The target is the bacterial transcriptional repressor DicA: MAGTNSDQKSIANRLKSAREQAGLSQGQVAKLVGMHRPTISEIEAGRRSVKAQEVSTFSELYEVSEDWLLSGMEHLTTTIELAARELKGLTPDDLNTVLNTIRRLRTCREADNE

The starting antibody Fv, numbered sequentially along each chain (H: heavy, L: light, target residues unprefixed), is: VH: DVHLQESGPGLVKPSQSLSLTCYVTGYSITKFSSLTWIRQFPGNKLEWMGYIGIHDLTRYNPSLKNRISITRDTSKNQFFLKLNSVTAEDTASYYCAAAKKNNFGRLAYWGQGTTLTVSS VL: QIVLTQSPAIMSASPGEKVTLTCSASSTIGFDRLYWYQQKPGSSPKLWIYSTSNLASGVPARFSGSGSGTSYSLTISSLEAEDGASYFCHQTQGRYRTFGGGTKLEIK

A model of the two together, with the target as the first chain:
């Protein structure tokens, strides 16, 4: 849950940037998507988490990918799919080596985020 | 399959308004992220005129300032271009085009185009 | 709004040659919002390359796209007669979309 607050602020910053790039005020967005302007303000301040349906709506309105909004990576889903295809071609020994590496990286990231 | 087709008057006198309709079959226009009008001048130059998108957000080329209106009618599965106060410089082939959601303005669907001449 | 400049306006080349068409933007195009359209006389433009480097469905593998920032290109590794057409770049980064002026590729 601690990483969720950090992710929430990062998502909030990208939402604000995308809105400003689209040339829309918070009030205009609120009217267009049927939300209250204070709710947009709280999402962009990182005080309110954004819901999955809202991410889809903002992605379409601002013309940025959901992957970029949620992670900062434009092509995250494609990268994961490509990696999965490469993994299927490995021998069992090589696959075990890769999986152990992934586990070690995830463990390091979880420690850093605590 | 998705099909777009433009329809309009062919000839318009200067200072009048141009009205075009894009007829869409095979796909609901509510499933596109943008419904776009593009024109091509004699000499082949393409000009993006504008679009109507999600939640009826419109964006227009600044060069067409206050002369252009793009609207849609979801019950008829159609969208429209109106261009006011036309001059001979508005003589062009007019295309409707569309982008699906999550394609970020990628215009994969085009009508065949309709030629409009502005002549006195 | 972002101005896209394509030069030359007309290019001639023979079958088998490598051809590179360029598109220069007046400001940085983010998120790979740069597209190429092919148009043959009497037809509508067709989506050819999307998101800088991805080939649209049915586009031959001899085509490729590349670039970043303000400099983009479309390359044909070995020109074929059927590749004669006008090619337009298009950007959707800004709130006002734009087309380049086009390059007409003529087959010798």
């Amino acid at each position: 849950m601690a990483g969720t607050n950090s992710d929430q602020k990062s998502i909030a910053n990208r939402l604000k940037s995308a809105r400003e790039q689209a040339g829309l005020s918070q009030g205009q967005v609120a009217k267009l998507v049927g939300m209250h302007r204070p709710t947009i303000s709280e999402i962009e301040a990182g005080r309110r988490s954004v819901k999955a349906q809202e991410v889809s709506t903002f992605s379409e309105l601002y013309e940025v990918s959901e992957d970029w909004l949620l992670s900062g990576m434009e092509h995250l889903t494609t990268t994961i799919e490509l990696a999965a295809r490469e993994l299927k071609g490995l021998t069992p020994d090589d696959l075990n080596t890769v999986l152990n590496t992934i586990r070690r990286l995830r463990t390091c990231r979880e420690a850093d985020n605590e | 399959d998705v099909h777009l087709q433009e329809s309009g008057p062919g000839l318009v006198k200067p200072s009048q308004s141009l009205s075009l309709t894009c007829y869409v079959t095979g796909y609901s226009i509510t499933k596109f992220s943008s419904l776009t009008w593009i024109r091509q001048f004699p000499g082949n130059k393409l000009e993006w005129m504008g679009y109507i998108g999600i939640h009826d957000l419109t964006r227009y080329n600044p060069s067409l300032k206050n002369r252009i209106s793009i609207t849609r009618d979801t019950s008829k599965n159609q969208f429209f271009l109106k261009l006011n106060s036309v001059t001979a410089e508005d003589t062009a082939s007019y295309y409707c085009a569309a982008a699906k959601k999550n394609n970020f303005g990628r215009l994969a669907y085009w009508g065949q185009g309709t030629t409009l001449t502005v002549s006195s | 709004q972002i101005v896209l400049t394509q030069s030359p306006a007309i290019m001639s080349a023979s079958p088998g040659e490598k051809v590179t068409l360029t598109c220069s933007a007046s400001s940085t195009i983010g998120f790979d919002r740069l597209y190429w359209y092919q148009q043959k006389p009497g037809s509508s433009p067709k989506l050819w390359i999307y998101s800088t480097s991805n080939l649209a469905s049915g586009v031959p593998a001899r085509f490729s796209g590349s670039g970043s920032g303000t400099s983009y290109s479309l390359t044909i590794s070995s020109l074929e007669a059927e590749d004669g057409a006008s090619y337009f770049c298009h950007q959707t980064q800004g709130r006002y979309r734009t087309f380049g002026g086009g390059t007409k590729l003529e087959i010798k």

All structures and binding outcomes here are computational predictions, and none has been measured.

## Round 1

The starting design, the first incumbent, receives two swaps: R to K at position H:59 and F to R at position L:31. H:R59 hydrogen-bonds to the target's A22 backbone, while L:F31 rests against V64, W68 and E74.

The pair is predicted to impair binding severely and is dropped. No reliable pose emerges. Lysine may fail to reproduce arginine's hydrogen bond, but either swap could be responsible.

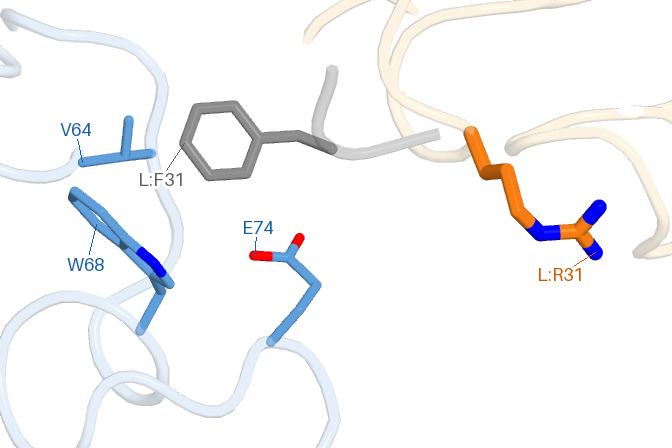
F to R at position L:31, overlaid on the earlier pose, with the old side chain gray, the new one orange and target V64, W68 and E74 blue. Each close-up shows one of several predicted models, with close polar atoms joined by dashes; the text goes by what most predictions agree on, which may be fewer bonds.

## Round 2

I to V at position H:54 trims a side chain lying against E60 and L61. R to L at position L:95 replaces one that grazes E20 through G23.

Predicted binding is essentially unchanged, so the incumbent stays. H:V54 keeps the same partners, L:L95 settles against A22 and G23, and H:K101 gains a salt bridge to E60. The contacts do not explain why these additions bring no benefit.

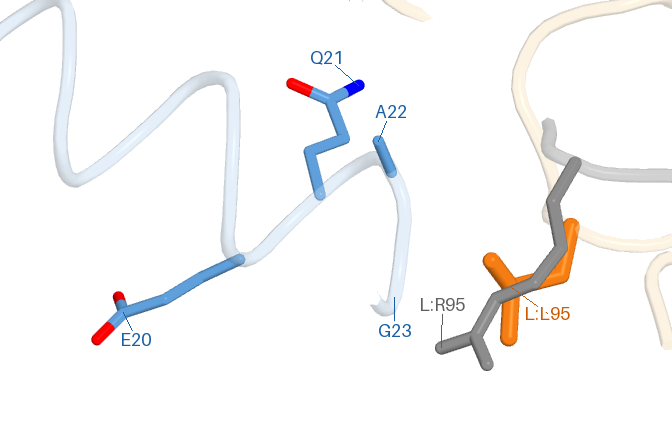
R to L at position L:95, beside target E20 through G23.

## Round 3

The swaps are L to A at position H:57, which contacts target L24, and R to K at position L:95, which skims E20 through G23.

A large impairment of binding is predicted, and neither is kept. The variant cannot be placed with confidence. Alanine's inability to cover L24 is a plausible cause.

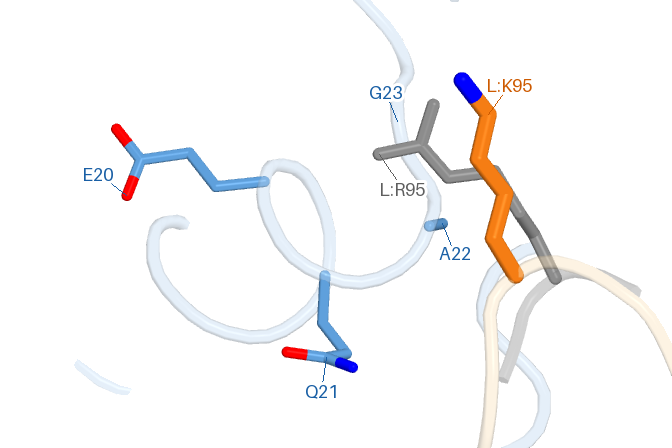
R to K at position L:95, overlaid on the earlier pose near target E20 through G23.

## Round 4

H to F at position H:55 changes a residue touching target L32. It comes with R to I at position L:95, in marginal contact with E20 through G23.

Together they are predicted to improve binding, and the variant becomes the incumbent. H:F55 spreads across L32, V33 and T57, while H:Y51 retains only a faint contact with E63, and L:I95 meets A22. Phenylalanine probably suits its largely nonpolar patch better than polar histidine, although the credit cannot be divided between the swaps.

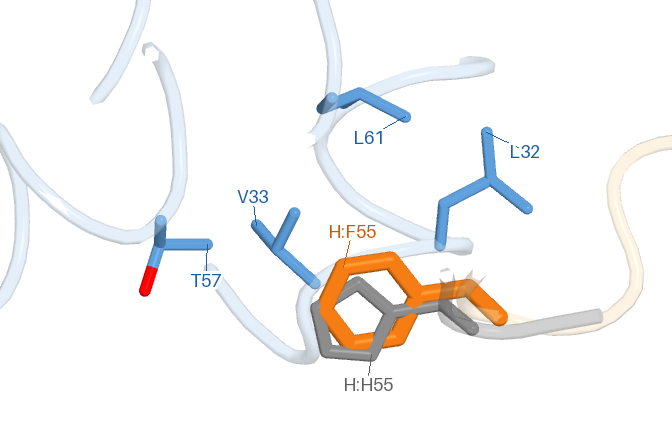
H to F at position H:55, with target L32, V33, T57 and L61.

## Round 5

R to M at position H:59 replaces the hydrogen-bond donor to A22's backbone. R to N at position L:97 replaces the salt-bridge partner of E63.

Binding is predicted to be greatly impaired, and the incumbent stands. No dependable pose is found. Methionine's side chain cannot donate the hydrogen bond and asparagine has no charge, so either loss may matter.

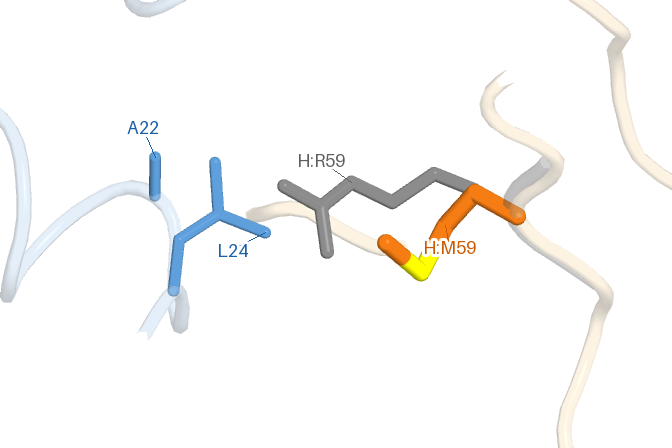
R to M at position H:59, overlaid on the earlier pose beside target A22 and L24.

## Round 6

This round combines F to Y at position H:55, over L32, V33 and T57, with F to V at position L:31, which now leans on W68.

The combination is predicted to impair binding and is set aside. H:Y55 keeps those partners, but L:V31 has no stable contact. The pose shifts, and despite new contacts elsewhere, L:R33 loses its salt bridge to E74 and H:F104 leaves S65. The rearrangement may cost more than it returns.

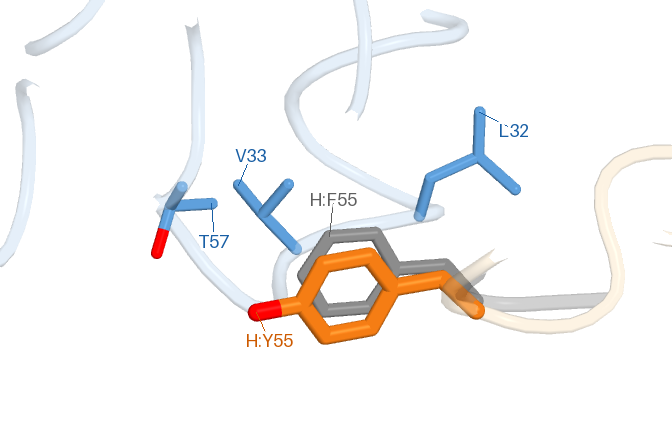
F to Y at position H:55 near target L32, V33 and T57, with the old binder overlaid on the new pose.

## Round 7

Y to F at position H:51 removes the hydroxyl from a residue just brushing E63. F to P at position H:55 removes the aromatic ring covering L32, V33 and T57.

The prediction is sharply impaired binding, so both are discarded. H:F51 makes no lasting contact, H:P55 reaches only L32, and H:I54 leaves E60 and L61. Proline likely covers too little surface and may distort the loop.

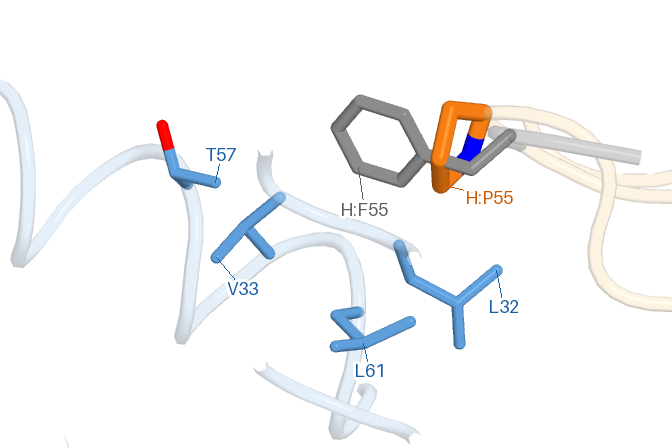
F to P at position H:55, facing target L32, V33, T57 and L61.

## Round 8

F to W at position H:55 enlarges the ring on L32, V33 and T57. F to I at position H:104 replaces the ring lying along E63, V64 and S65.

These swaps are predicted to impair binding heavily, leaving the incumbent in place. H:W55 sits on T57 and L61, H:I104 retains only E63, and the salt bridge from L:R33 to E74 disappears. Tryptophan may be too bulky for its site, and isoleucine too compact for its own.

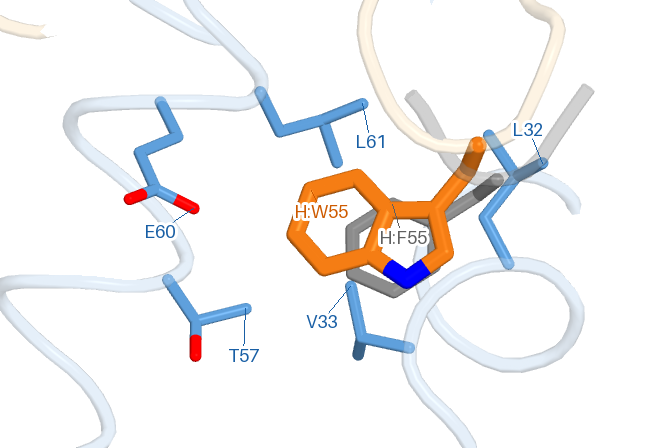
F to W at position H:55, among target L32, V33, T57, E60 and L61.

## Round 9

The swaps are G to N at position H:53, which has no regular target partner, and N to K at position H:102, which lightly touches S59 and E60.

Binding is predicted to improve, and both enter the incumbent. H:N53 grazes L61, while H:K102 forms a backbone hydrogen bond to E60 and a salt bridge to E66. H:S33 and H:Y51 gain hydrogen bonds to E60 and E63 respectively, and H:F55 reaches E60, though some packing on L61, S65 and W68 is lost. Fuller engagement of this acidic surface probably underlies the joint gain.

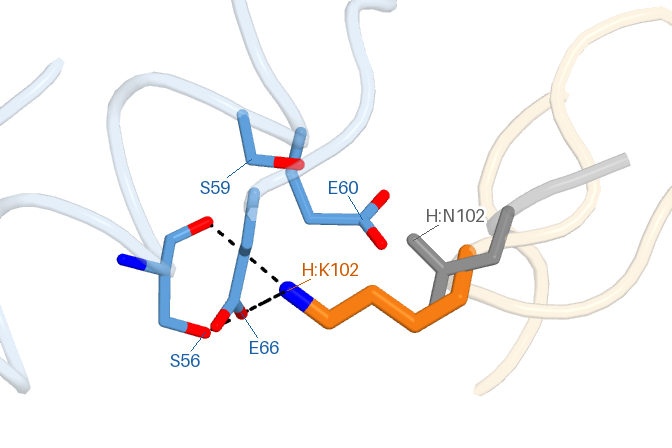
N to K at position H:102, with target S56, S59, E60 and E66.

## Round 10

L to I at position H:57 reshapes the side chain against target L24 and L32. F to R at position H:104 puts a charge where a ring contacts S59, E60, E63 and V64.

A severe impairment of binding is predicted, and the incumbent holds. The variant has no trustworthy pose. Shape may matter more than charge at H:104, and isoleucine's earlier branching may fit poorly at H:57.

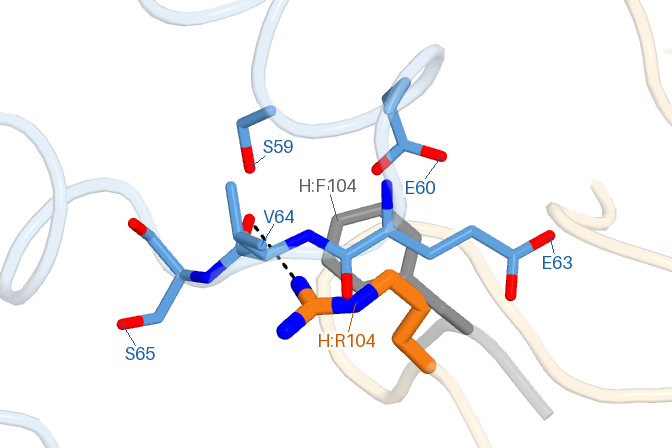
F to R at position H:104, near target S59, E60, E63, V64 and S65.

## Round 11

L to V at position H:57 shortens the residue on target L24 and L32. D to N at position L:32 neutralizes an acid lying against the similarly charged E74.

The pair is predicted to impair binding and is not retained. L:N32 hydrogen-bonds to E74, but H:V57 misses L24, H:F55 leaves L32 and H:I54 leaves E60. The lost packing apparently outweighs any relief of repulsion.

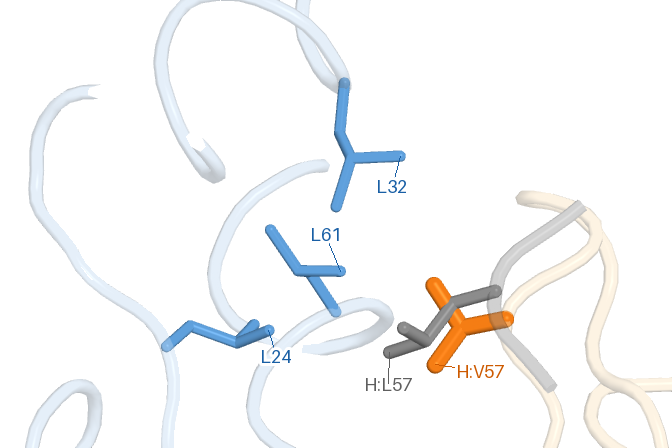
L to V at position H:57, beside target L24, L32 and L61.

## Round 12

S to T at position H:33 and K to G at position H:101 both concern E60, which accepts a hydrogen bond from the serine and lies against the lysine.

Impaired binding is predicted, so the incumbent remains. Neither new residue holds a target contact, and E60 also loses H:I54 and its hydrogen bond with the H:K102 backbone. The interactions around this glutamate seem to depend on one another.

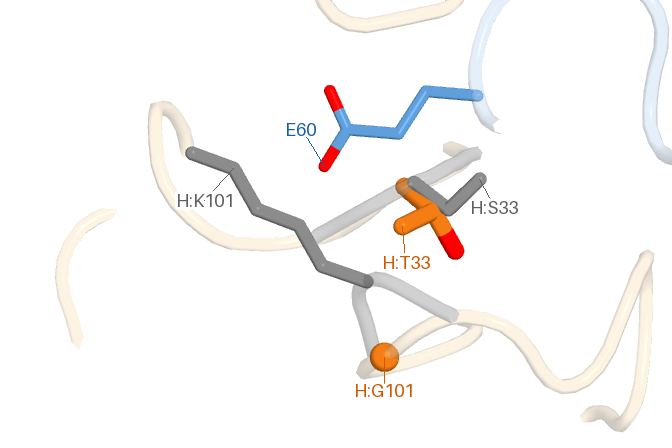
S to T at position H:33 and K to G at position H:101, around target E60.

## Round 13

F to D at position L:31 replaces a ring now resting on E74 and H75. S to R at position L:51 lengthens a residue that scarcely reaches H75.

Predicted binding stays about level, and neither swap is adopted. Neither new side chain engages the target consistently, which suggests that this edge contributes little in the current pose.

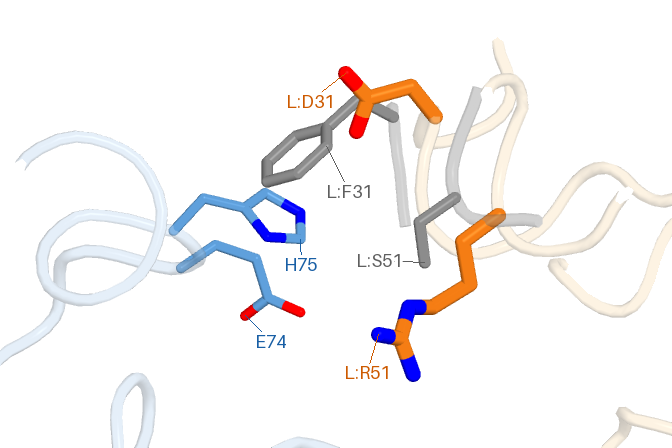
F to D at position L:31 and S to R at position L:51, near target E74 and H75.

## Round 14

F to L at position H:55 alters the residue spanning L32, V33, T57, E60 and L61. K to G at position H:102 alters the one bonded to E60 by its backbone and E66 by its charge.

Little change in binding is predicted, and the incumbent continues. H:L55 keeps T57 and L61, and H:L57 picks up L61. H:G102 preserves the backbone hydrogen bond, which needs no side chain, so the E66 salt bridge looks dispensable.

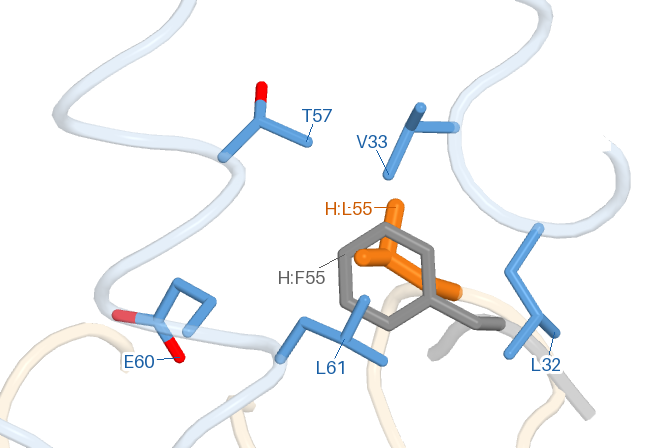
F to L at position H:55, with target L32, V33, T57, E60 and L61.

## Round 15

F to W at position H:55, over L32, V33, T57, E60 and L61, is paired with I to T at position L:95, which contacts A22.

This is predicted to impair binding greatly, and both are rejected. L:T95 hydrogen-bonds to the Q21 backbone, but H:W55 misses V33 and T57, while H:S33 and H:I54 lose E60. As in round 8, the larger ring may disturb its surroundings, though it is never tested alone.

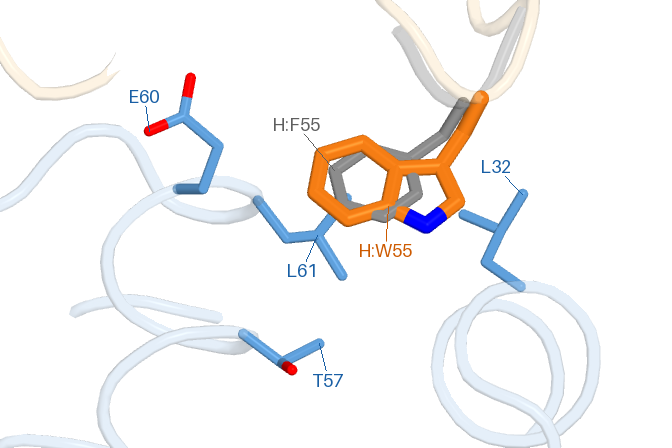
F to W at position H:55 near target L32, T57, E60 and L61, with the old binder overlaid on the new pose.

## Round 16

F to L at position H:55 now accompanies K to S at position H:102. The phenylalanine covers L32, V33, T57, E60 and L61, and the lysine engages E60 and E66.

Binding is predicted to be much the same, and the incumbent is kept. H:L55 contacts T57 and L61, while H:S102 holds the backbone bond to E60 without the salt bridge. Again, leucine seems adequate and the lysine's charge optional.

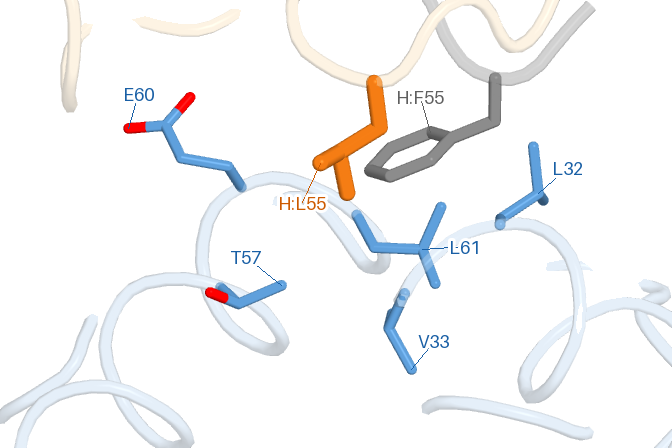
F to L at position H:55, beside target L32, V33, T57, E60 and L61.

## What DicA wants from a binder

The best design is the round 9 incumbent, predicted to bind far better than the start. It carries G to N at position H:53, H to F at position H:55, N to K at position H:102 and R to I at position L:95.

Its sequence is: VH: DVHLQESGPGLVKPSQSLSLTCYVTGYSITKFSSLTWIRQFPGNKLEWMGYINIFDLTRYNPSLKNRISITRDTSKNQFFLKLNSVTAEDTASYYCAAAKKKNFGRLAYWGQGTTLTVSS VL: QIVLTQSPAIMSASPGEKVTLTCSASSTIGFDRLYWYQQKPGSSPKLWIYSTSNLASGVPARFSGSGSGTSYSLTISSLEAEDGASYFCHQTQGIYRTFGGGTKLEIK

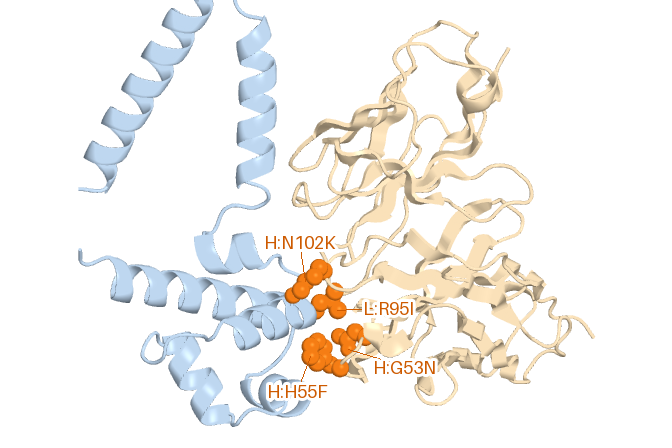
The final complex, with the target pale blue, the binder pale orange and side chains that differ from the start as orange spheres.

The predictions favor well-fitted nonpolar side chains on the target's L24, L32, V33, T57 and L61 surface: leucine at H:57, and phenylalanine or leucine at H:55. They also favor keeping phenylalanine at H:104, and isoleucine at L:95 sits comfortably against A22.

Around this packing, they favor polar partners for the target's glutamates. E60 takes hydrogen bonds from H:S33 and the H:102 backbone, with H:I54 and H:K101 alongside. E63 pairs with H:Y51, L:R97 and, through its backbone, L:R33, while H:R59 holds the backbone of A22. The side chains at H:102, L:31 and L:51 appear more forgiving in the final pose.

The predictions disfavor tryptophan, proline and, less strongly, tyrosine at H:55, shorter or beta-branched residues at H:57, and replacing H:F104, H:R59 or L:R97. They also disfavor disturbing H:S33 and H:K101 together. Because every swap comes with another, each preference for a single position remains an inference.